Interviewer: The target is Prp, a ribosomal processing cysteine protease from Clostridia, and the site spans helix, strand and loop residues.

Target sequence: MIKISIKKNANGAYRGFRVFGHAGFDDYGRDIVCASVSVLVINTINSIEHFTKDSFDLVSDEDQGLIELNFKNNLISDKTTLLLDSLVLGLQGIEENYENEYIKLILEEV

Starting nanobody: QVQLQQSGGGLVQAGGSLRLSCAASGRTSSIFVTGWFRQAPGKEREFVGGILWSSGYTTYADSVRGRFTISRDDAKATVYLQMNSLKPEDTAVYYCATSSYLSFRALDSSKAIWGQGTQVTVSS

Predicted starting complex, target first:
Amino acid sequence: MIKISIKKNANGAYRGFRVFGHAGFDDYGRDIVCASVSVLVINTINSIEHFTKDSFDLVSDEDQGLIELNFKNNLISDKTTLLLDSLVLGLQGIEENYENEYIKLILEEV
Amino acid sequence: QVQLQQSGGGLVQAGGSLRLSCAASGRTSSIFVTGWFRQAPGKEREFVGGILWSSGYTTYADSVRGRFTISRDDAKATVYLQMNSLKPEDTAVYYCATSSYLSFRALDSSKAIWGQGTQVTVSS
Repeated sequence: MIKISIKKNANGAYRGFRVFGHAGFDDYGRDIVCASVSVLVINTINSIEHFTKDSFDLVSDEDQGLIELNFKNNLISDKTTLLLDSLVLGLQGIEENYENEYIKLILEEV
Repeated sequence: QVQLQQSGGGLVQAGGSLRLSCAASGRTSSIFVTGWFRQAPGKEREFVGGILWSSGYTTYADSVRGRFTISRDDAKATVYLQMNSLKPEDTAVYYCATSSYLSFRALDSSKAIWGQGTQVTVSS
């Protein structure tokens, strides 16, 4: 199971996200959930880096299937908010299609 | 879990204004969208407008565009529906609804959380 934590402050503003785990290497033989999550997450990180000036810390651990992003500054740009809304929209679509068996999206208040 | 408490309805003459409130409590950080719906007697419930909590983006049904405004107070977890230039056709029970899914379409699902409803009556 892939666990995805979307981090928001009390005002609902994004603070970062954490992706952890694997979808299960035997479940579908195609690993389509892992690929779909990976593409969405990596594209979002690259888009924030290429299209915004928002600063973030990025941690990854390939053995654990960990990717974690935390914004350094209190305020993030409207572009980053849109990119993170787009990420959440896509992840909720994957979660809906697989009925929470292979992916779990949670909201974490920081 | 999220609970919604509505307020602000009542009787007003045509051309008047009202502001409805939808106050959320509980796990409000799980909310991505809030929408307003209305149902007149003998009619189906219809979408009035909605707001994304992340960006403040708003959308409106054509019948209310330019007259109604949706806003949110981040500190109070409260969404408002400001209704201006009211017409007798706006008479209905107004409901707010929220979802943890980032889609206004999710407000029409069994997973949406609904407020109790507030009567708005516009006299001619």

How do they meet?

Designer: The structures, and every verdict on whether binding rises, falls or holds, are computed rather than measured. Numbering is sequential along each chain, not by an antibody scheme. The binder's CDR1 loop lies against target K8, Y14, V88, L107 and E109. CDR2 reaches target D85, and CDR3 meets the target's helical residues D85, V88 and Q92.

Interviewer: What happens with S30I, F32H and S100H in the binder?

Designer: The variant underperforms the start in silico, with no reliable placement on the target. Binder F32 originally nestles against target Y14, V88 and L107. A more polar histidine may suit that greasy patch poorly, though the other mutations could contribute.

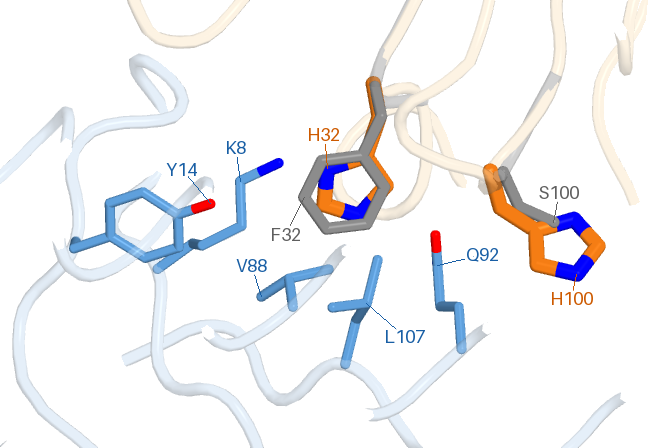
F32H and S100H near target Y14, V88, Q92 and L107, with old side chains gray, new ones orange and target residues blue. Dashes in these pictures mark polar contacts in a single prediction; the text goes by what most predictions agree on, which may be fewer bonds.

Interviewer: And S100R, Y101F and L102Y, all in CDR3?

Designer: The modelled interaction gets weaker. In the start, this stretch holds target Q92 through backbone hydrogen bonds and packing. Larger side chains at binder positions 100 and 102 might disturb that fit, but the new arrangement is uncertain.

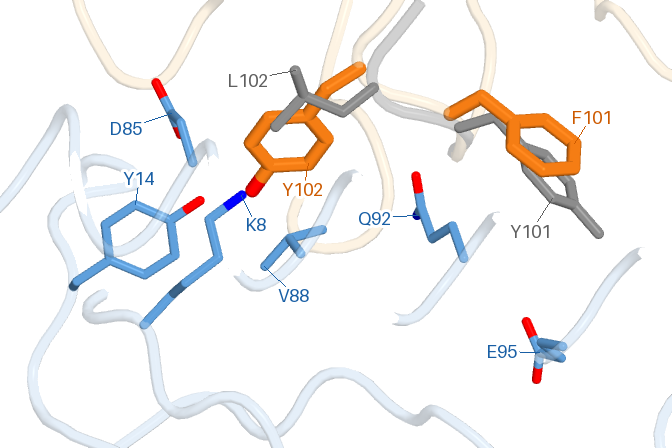
L102Y and Y101F beside target D85, V88 and Q92.

Interviewer: How about S55N, S100I and Y101S?

Designer: That variant comes out behind in the prediction, without a dependable pose. Serine removes the binder's Y101 ring, and perhaps its packing against target Q92, although the three effects cannot be separated.

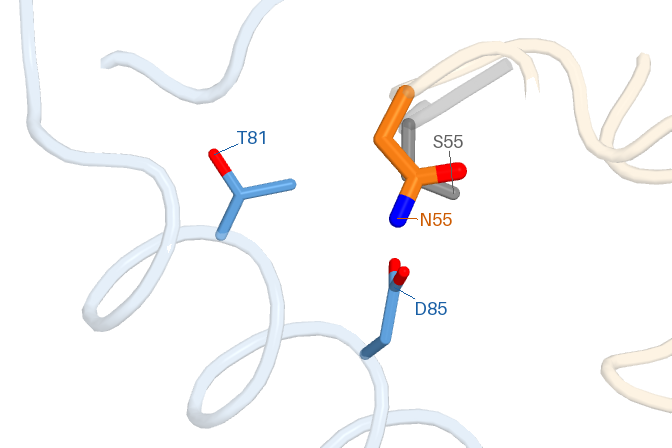
S55N with target T81 and D85.

Interviewer: Suppose S55N is paired with L102N.

Designer: The modelled interface deteriorates. Binder S55 only grazes target T81 and D85, whereas binder L102 rests against target D85 and V88. Lost leucine packing is a possible cause, but there are no trustworthy new contacts to check.

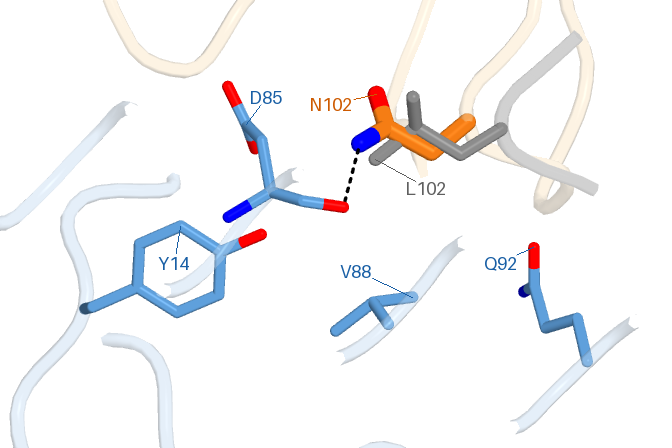
L102N among target Y14, D85, V88 and Q92.

Interviewer: What does F32L do alone?

Designer: It weakens the modelled interaction, and the binder's position becomes uncertain. Leucine is still hydrophobic, so I infer that the patch formed by target Y14, V88 and L107 favors the size or flat aromatic face of phenylalanine.

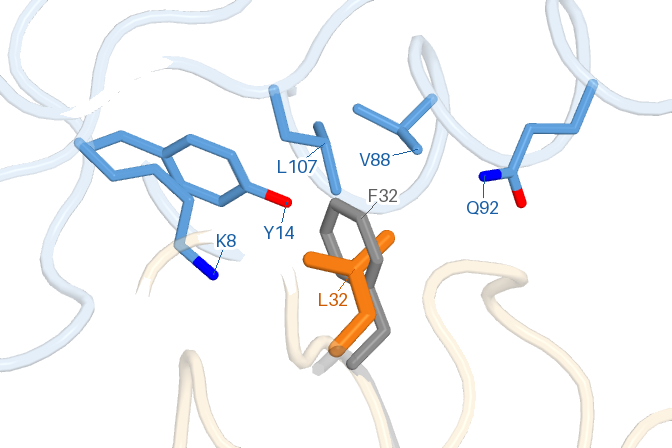
F32L facing target Y14, V88 and L107.

Interviewer: What about S55M, S100A and Y101H?

Designer: Together they underperform in silico. Binder S100 and Y101 both engage target Q92 in the start, and histidine may replace tyrosine's packing poorly. With no settled pose, that remains a guess.

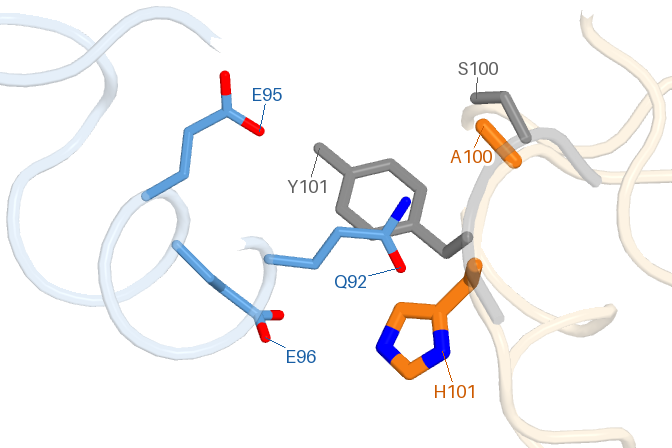
Y101H and S100A near target Q92, E95 and E96.

Interviewer: How does S29Q with L102R fare?

Designer: It falls behind the start in the prediction and cannot be placed reliably. Binder S29 lies against target E109 and hydrogen-bonds through its backbone to target K8. Glutamine might disturb that, or the long, charged arginine might fit badly beside target V88.

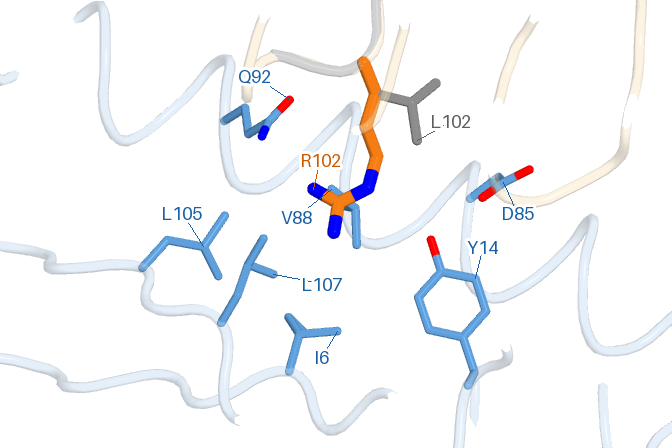
L102R with target Y14, D85, V88 and Q92.

Interviewer: And S30D with S54T?

Designer: The modelled interface improves, making this the best design so far. Binder D30 packs against target L107, which serine only brushed. Binder T54 keeps the hydrogen bond to target D85 and adds packing against target Y14, plausibly because threonine retains a hydroxyl while adding a methyl group. Either mutation could be responsible, and both carry forward.

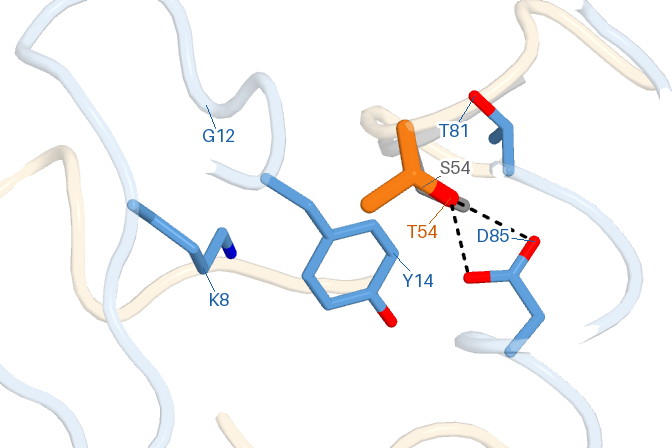
S54T beside target Y14 and D85.

Interviewer: On that background, what do L52K and L102Y do?

Designer: The modelled interaction gets much weaker, leaving no credible pose. Binder L52 hardly reaches target D85, while binder L102 sits against target D85 and V88. Tyrosine may be too bulky there, though lysine's share is unknown.

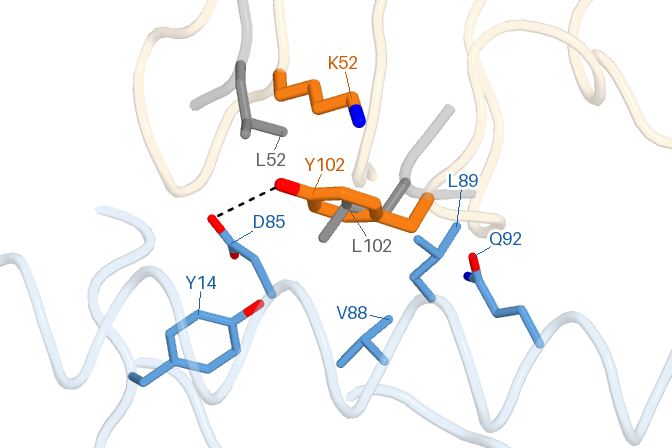
L102Y and L52K near target D85, V88, L89 and Q92.

Interviewer: What comes of R27F, I31D and T54Q?

Designer: They underperform badly in silico, and the new contacts are unclear. The replaced residues hydrogen-bond to the target's L107 backbone, K8 and D85, respectively. Phenylalanine's side chain cannot donate arginine's bond, and glutamine may overshoot where threonine fits.

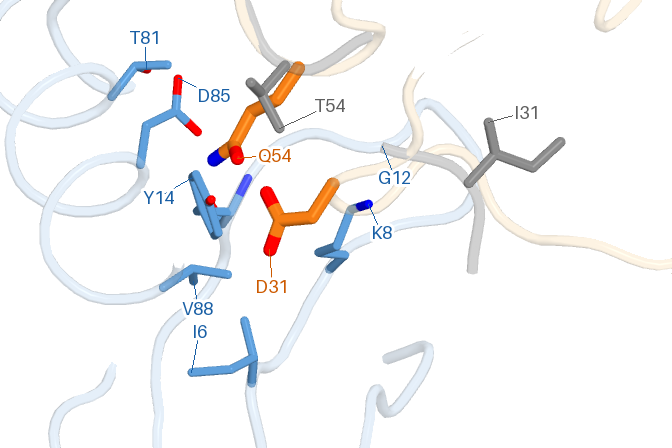
T54Q and I31D with target K8, Y14 and D85.

Interviewer: How about D30N and T54V?

Designer: That pair lands far behind in the prediction, with no clear placement. Valine has threonine's shape but lacks the hydroxyl for bonding to target D85. That is a plausible cost, although the binder also loses a charge beside target L107.

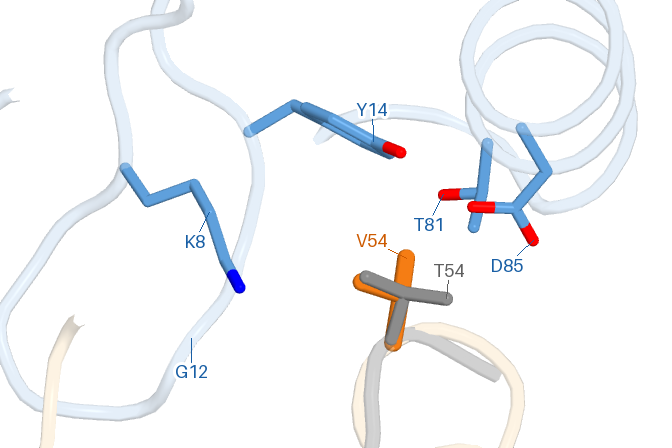
T54V near target Y14, T81 and D85.

Interviewer: And D30S with S100Y?

Designer: The modelled interface deteriorates sharply. Restoring serine may give up packing against target L107, and tyrosine could strain the backbone bond from binder position 100 to target Q92. The pose is too uncertain to tell.

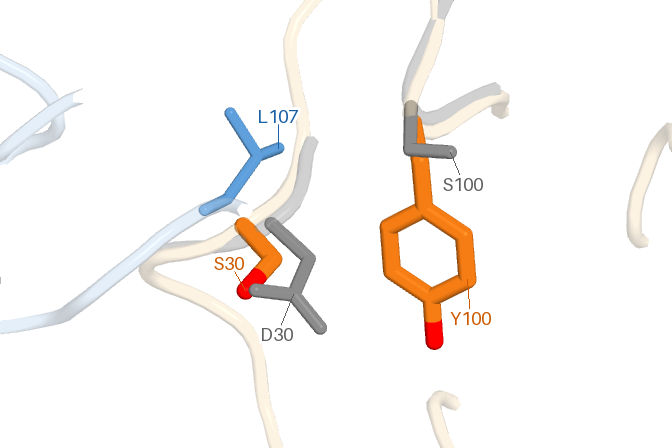
S100Y and D30S, shown with target L107.

Interviewer: What happens with F32H and S55Q?

Designer: The modelled interaction becomes far weaker, without a dependable structure. Binder F32 contacts target K8, Y14, V88 and L107 in the best design so far, while binder S55 is peripheral. Given the F32L result, I suspect the lost phenylalanine.

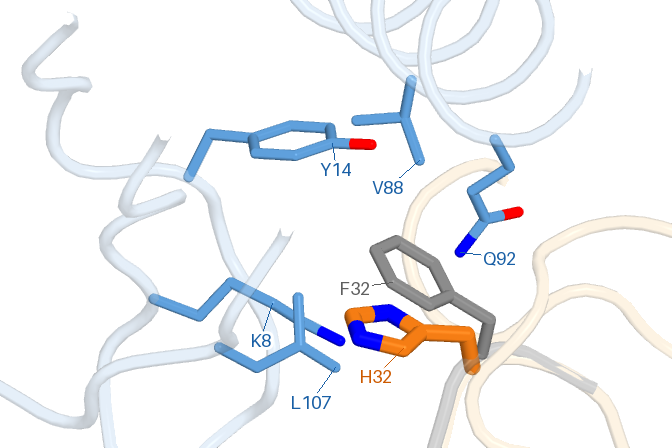
F32H among target K8, Y14, V88 and L107.

Interviewer: What does L102N do by itself?

Designer: It underperforms heavily in silico. Leucine supplies packing against target D85 and V88, plus a backbone bond to target Q92, and no reliable arrangement replaces these. On this background, asparagine apparently cannot make up for the leucine.

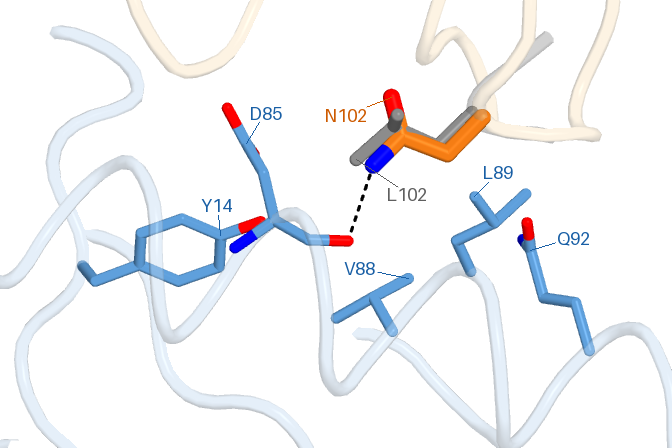
L102N beside target D85, V88, L89 and Q92.

Interviewer: And L52R by itself?

Designer: It comes out ahead in the prediction and joins the best design so far. Arginine, like leucine, only skims target D85, so its own contacts don't explain the gain. Elsewhere, binder L102 gains packing against target L89, and binder K111 forms a salt bridge with target E96, suggesting that CDR3 settles differently.

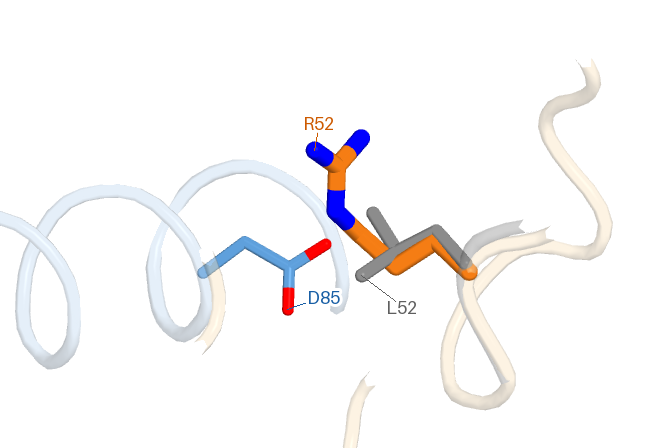
L52R next to target D85.

Interviewer: From there, how do S100D and L102N fare?

Designer: The modelled interface deteriorates greatly, and its geometry is unresolved. The replaced leucine lies against target D85, V88 and L89. Losing that packing may hurt, as may adding negative charge near a target surface bearing D85 and E96.

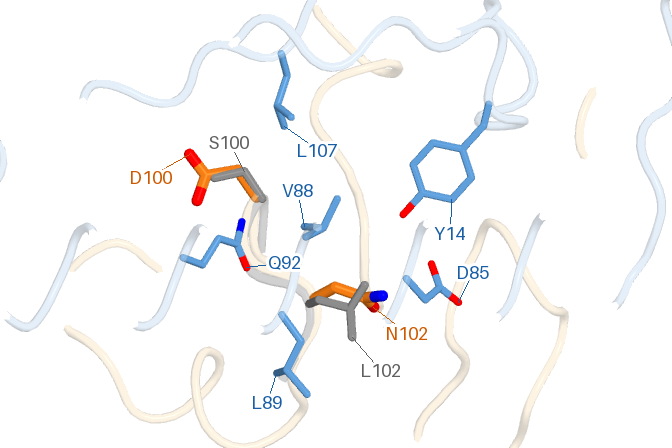
L102N and S100D near target D85, V88, L89 and Q92.

Interviewer: What about S29G, D30S and L102F?

Designer: The variant comes out far behind in the prediction, lacking a convincing pose. Glycine removes the binder's S29 side chain, which by now hydrogen-bonds to target E109. Serine may loosen contact with target L107, and phenylalanine may crowd target V88 and L89.

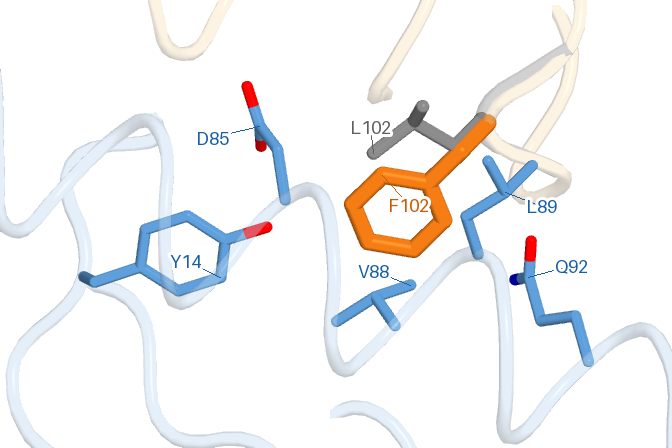
L102F facing target D85, V88, L89 and Q92.

Interviewer: And S29I, L102N and K111R?

Designer: This variant outperforms the best design so far in silico, so all three mutations stay. Binder I29 loses serine's hydrogen bond to target E109, but keeps the backbone bond to target K8 and packs against target K8, L107 and E109. Binder N102 trades leucine's packing for hydrogen bonds to the side chain and backbone of target D85, keeping its backbone bond to target Q92.

Binder Y101 now leans on target L89, while binder R111 barely reaches target E96, so the salt bridge is gone. Since L102N loses in earlier variants, its polar contacts may pay off only with support elsewhere, perhaps from isoleucine's broader packing. No single mutation can take the credit.

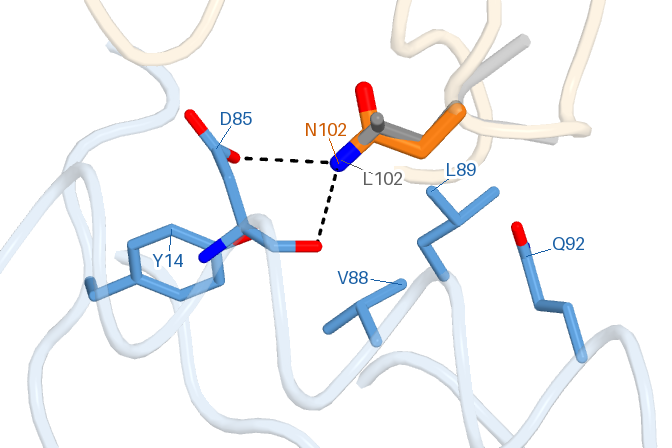
L102N with target Y14, D85, V88, L89 and Q92.

Interviewer: Which design is best overall?

Designer: That last variant, which carries S29I, S30D, L52R, S54T, L102N and K111R. It comes out far ahead of the start in the prediction, and its interface is modelled with confidence.

Final sequence: QVQLQQSGGGLVQAGGSLRLSCAASGRTIDIFVTGWFRQAPGKEREFVGGIRWTSGYTTYADSVRGRFTISRDDAKATVYLQMNSLKPEDTAVYYCATSSYNSFRALDSSRAIWGQGTQVTVSS

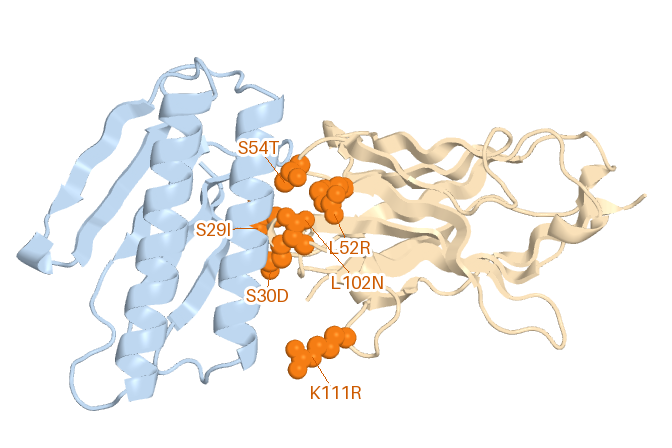
The final complex, with the target pale blue, the binder pale orange and side chains that differ from the start as orange spheres.

Interviewer: So what does this target want from a binder?

Designer: The predictions favor phenylalanine at binder position 32, against target K8, Y14, V88 and L107. Around it, they favor a combination of a branched hydrophobic residue at 29, aspartate at 30 and threonine at 54, whose hydroxyl can reach target D85. Arginine at binder position 52 helps despite little direct contact. Binder R27 and framework R72 bond to the target backbone at L107 and N11, and the backbones of binder I29 and I31 hold target K8.

In CDR3, the favored design keeps a small serine at 100 and tyrosine at 101, both engaging target Q92. Binder position 102 takes leucine for packing, or asparagine for bonding to target D85, the latter favored only alongside S29I and K111R. The predictions argue against replacing binder F32. More tentatively, because those mutations come in groups, they also argue against aromatic residues or arginine at 102, losing the hydroxyl at 54, and altering 100 or 101.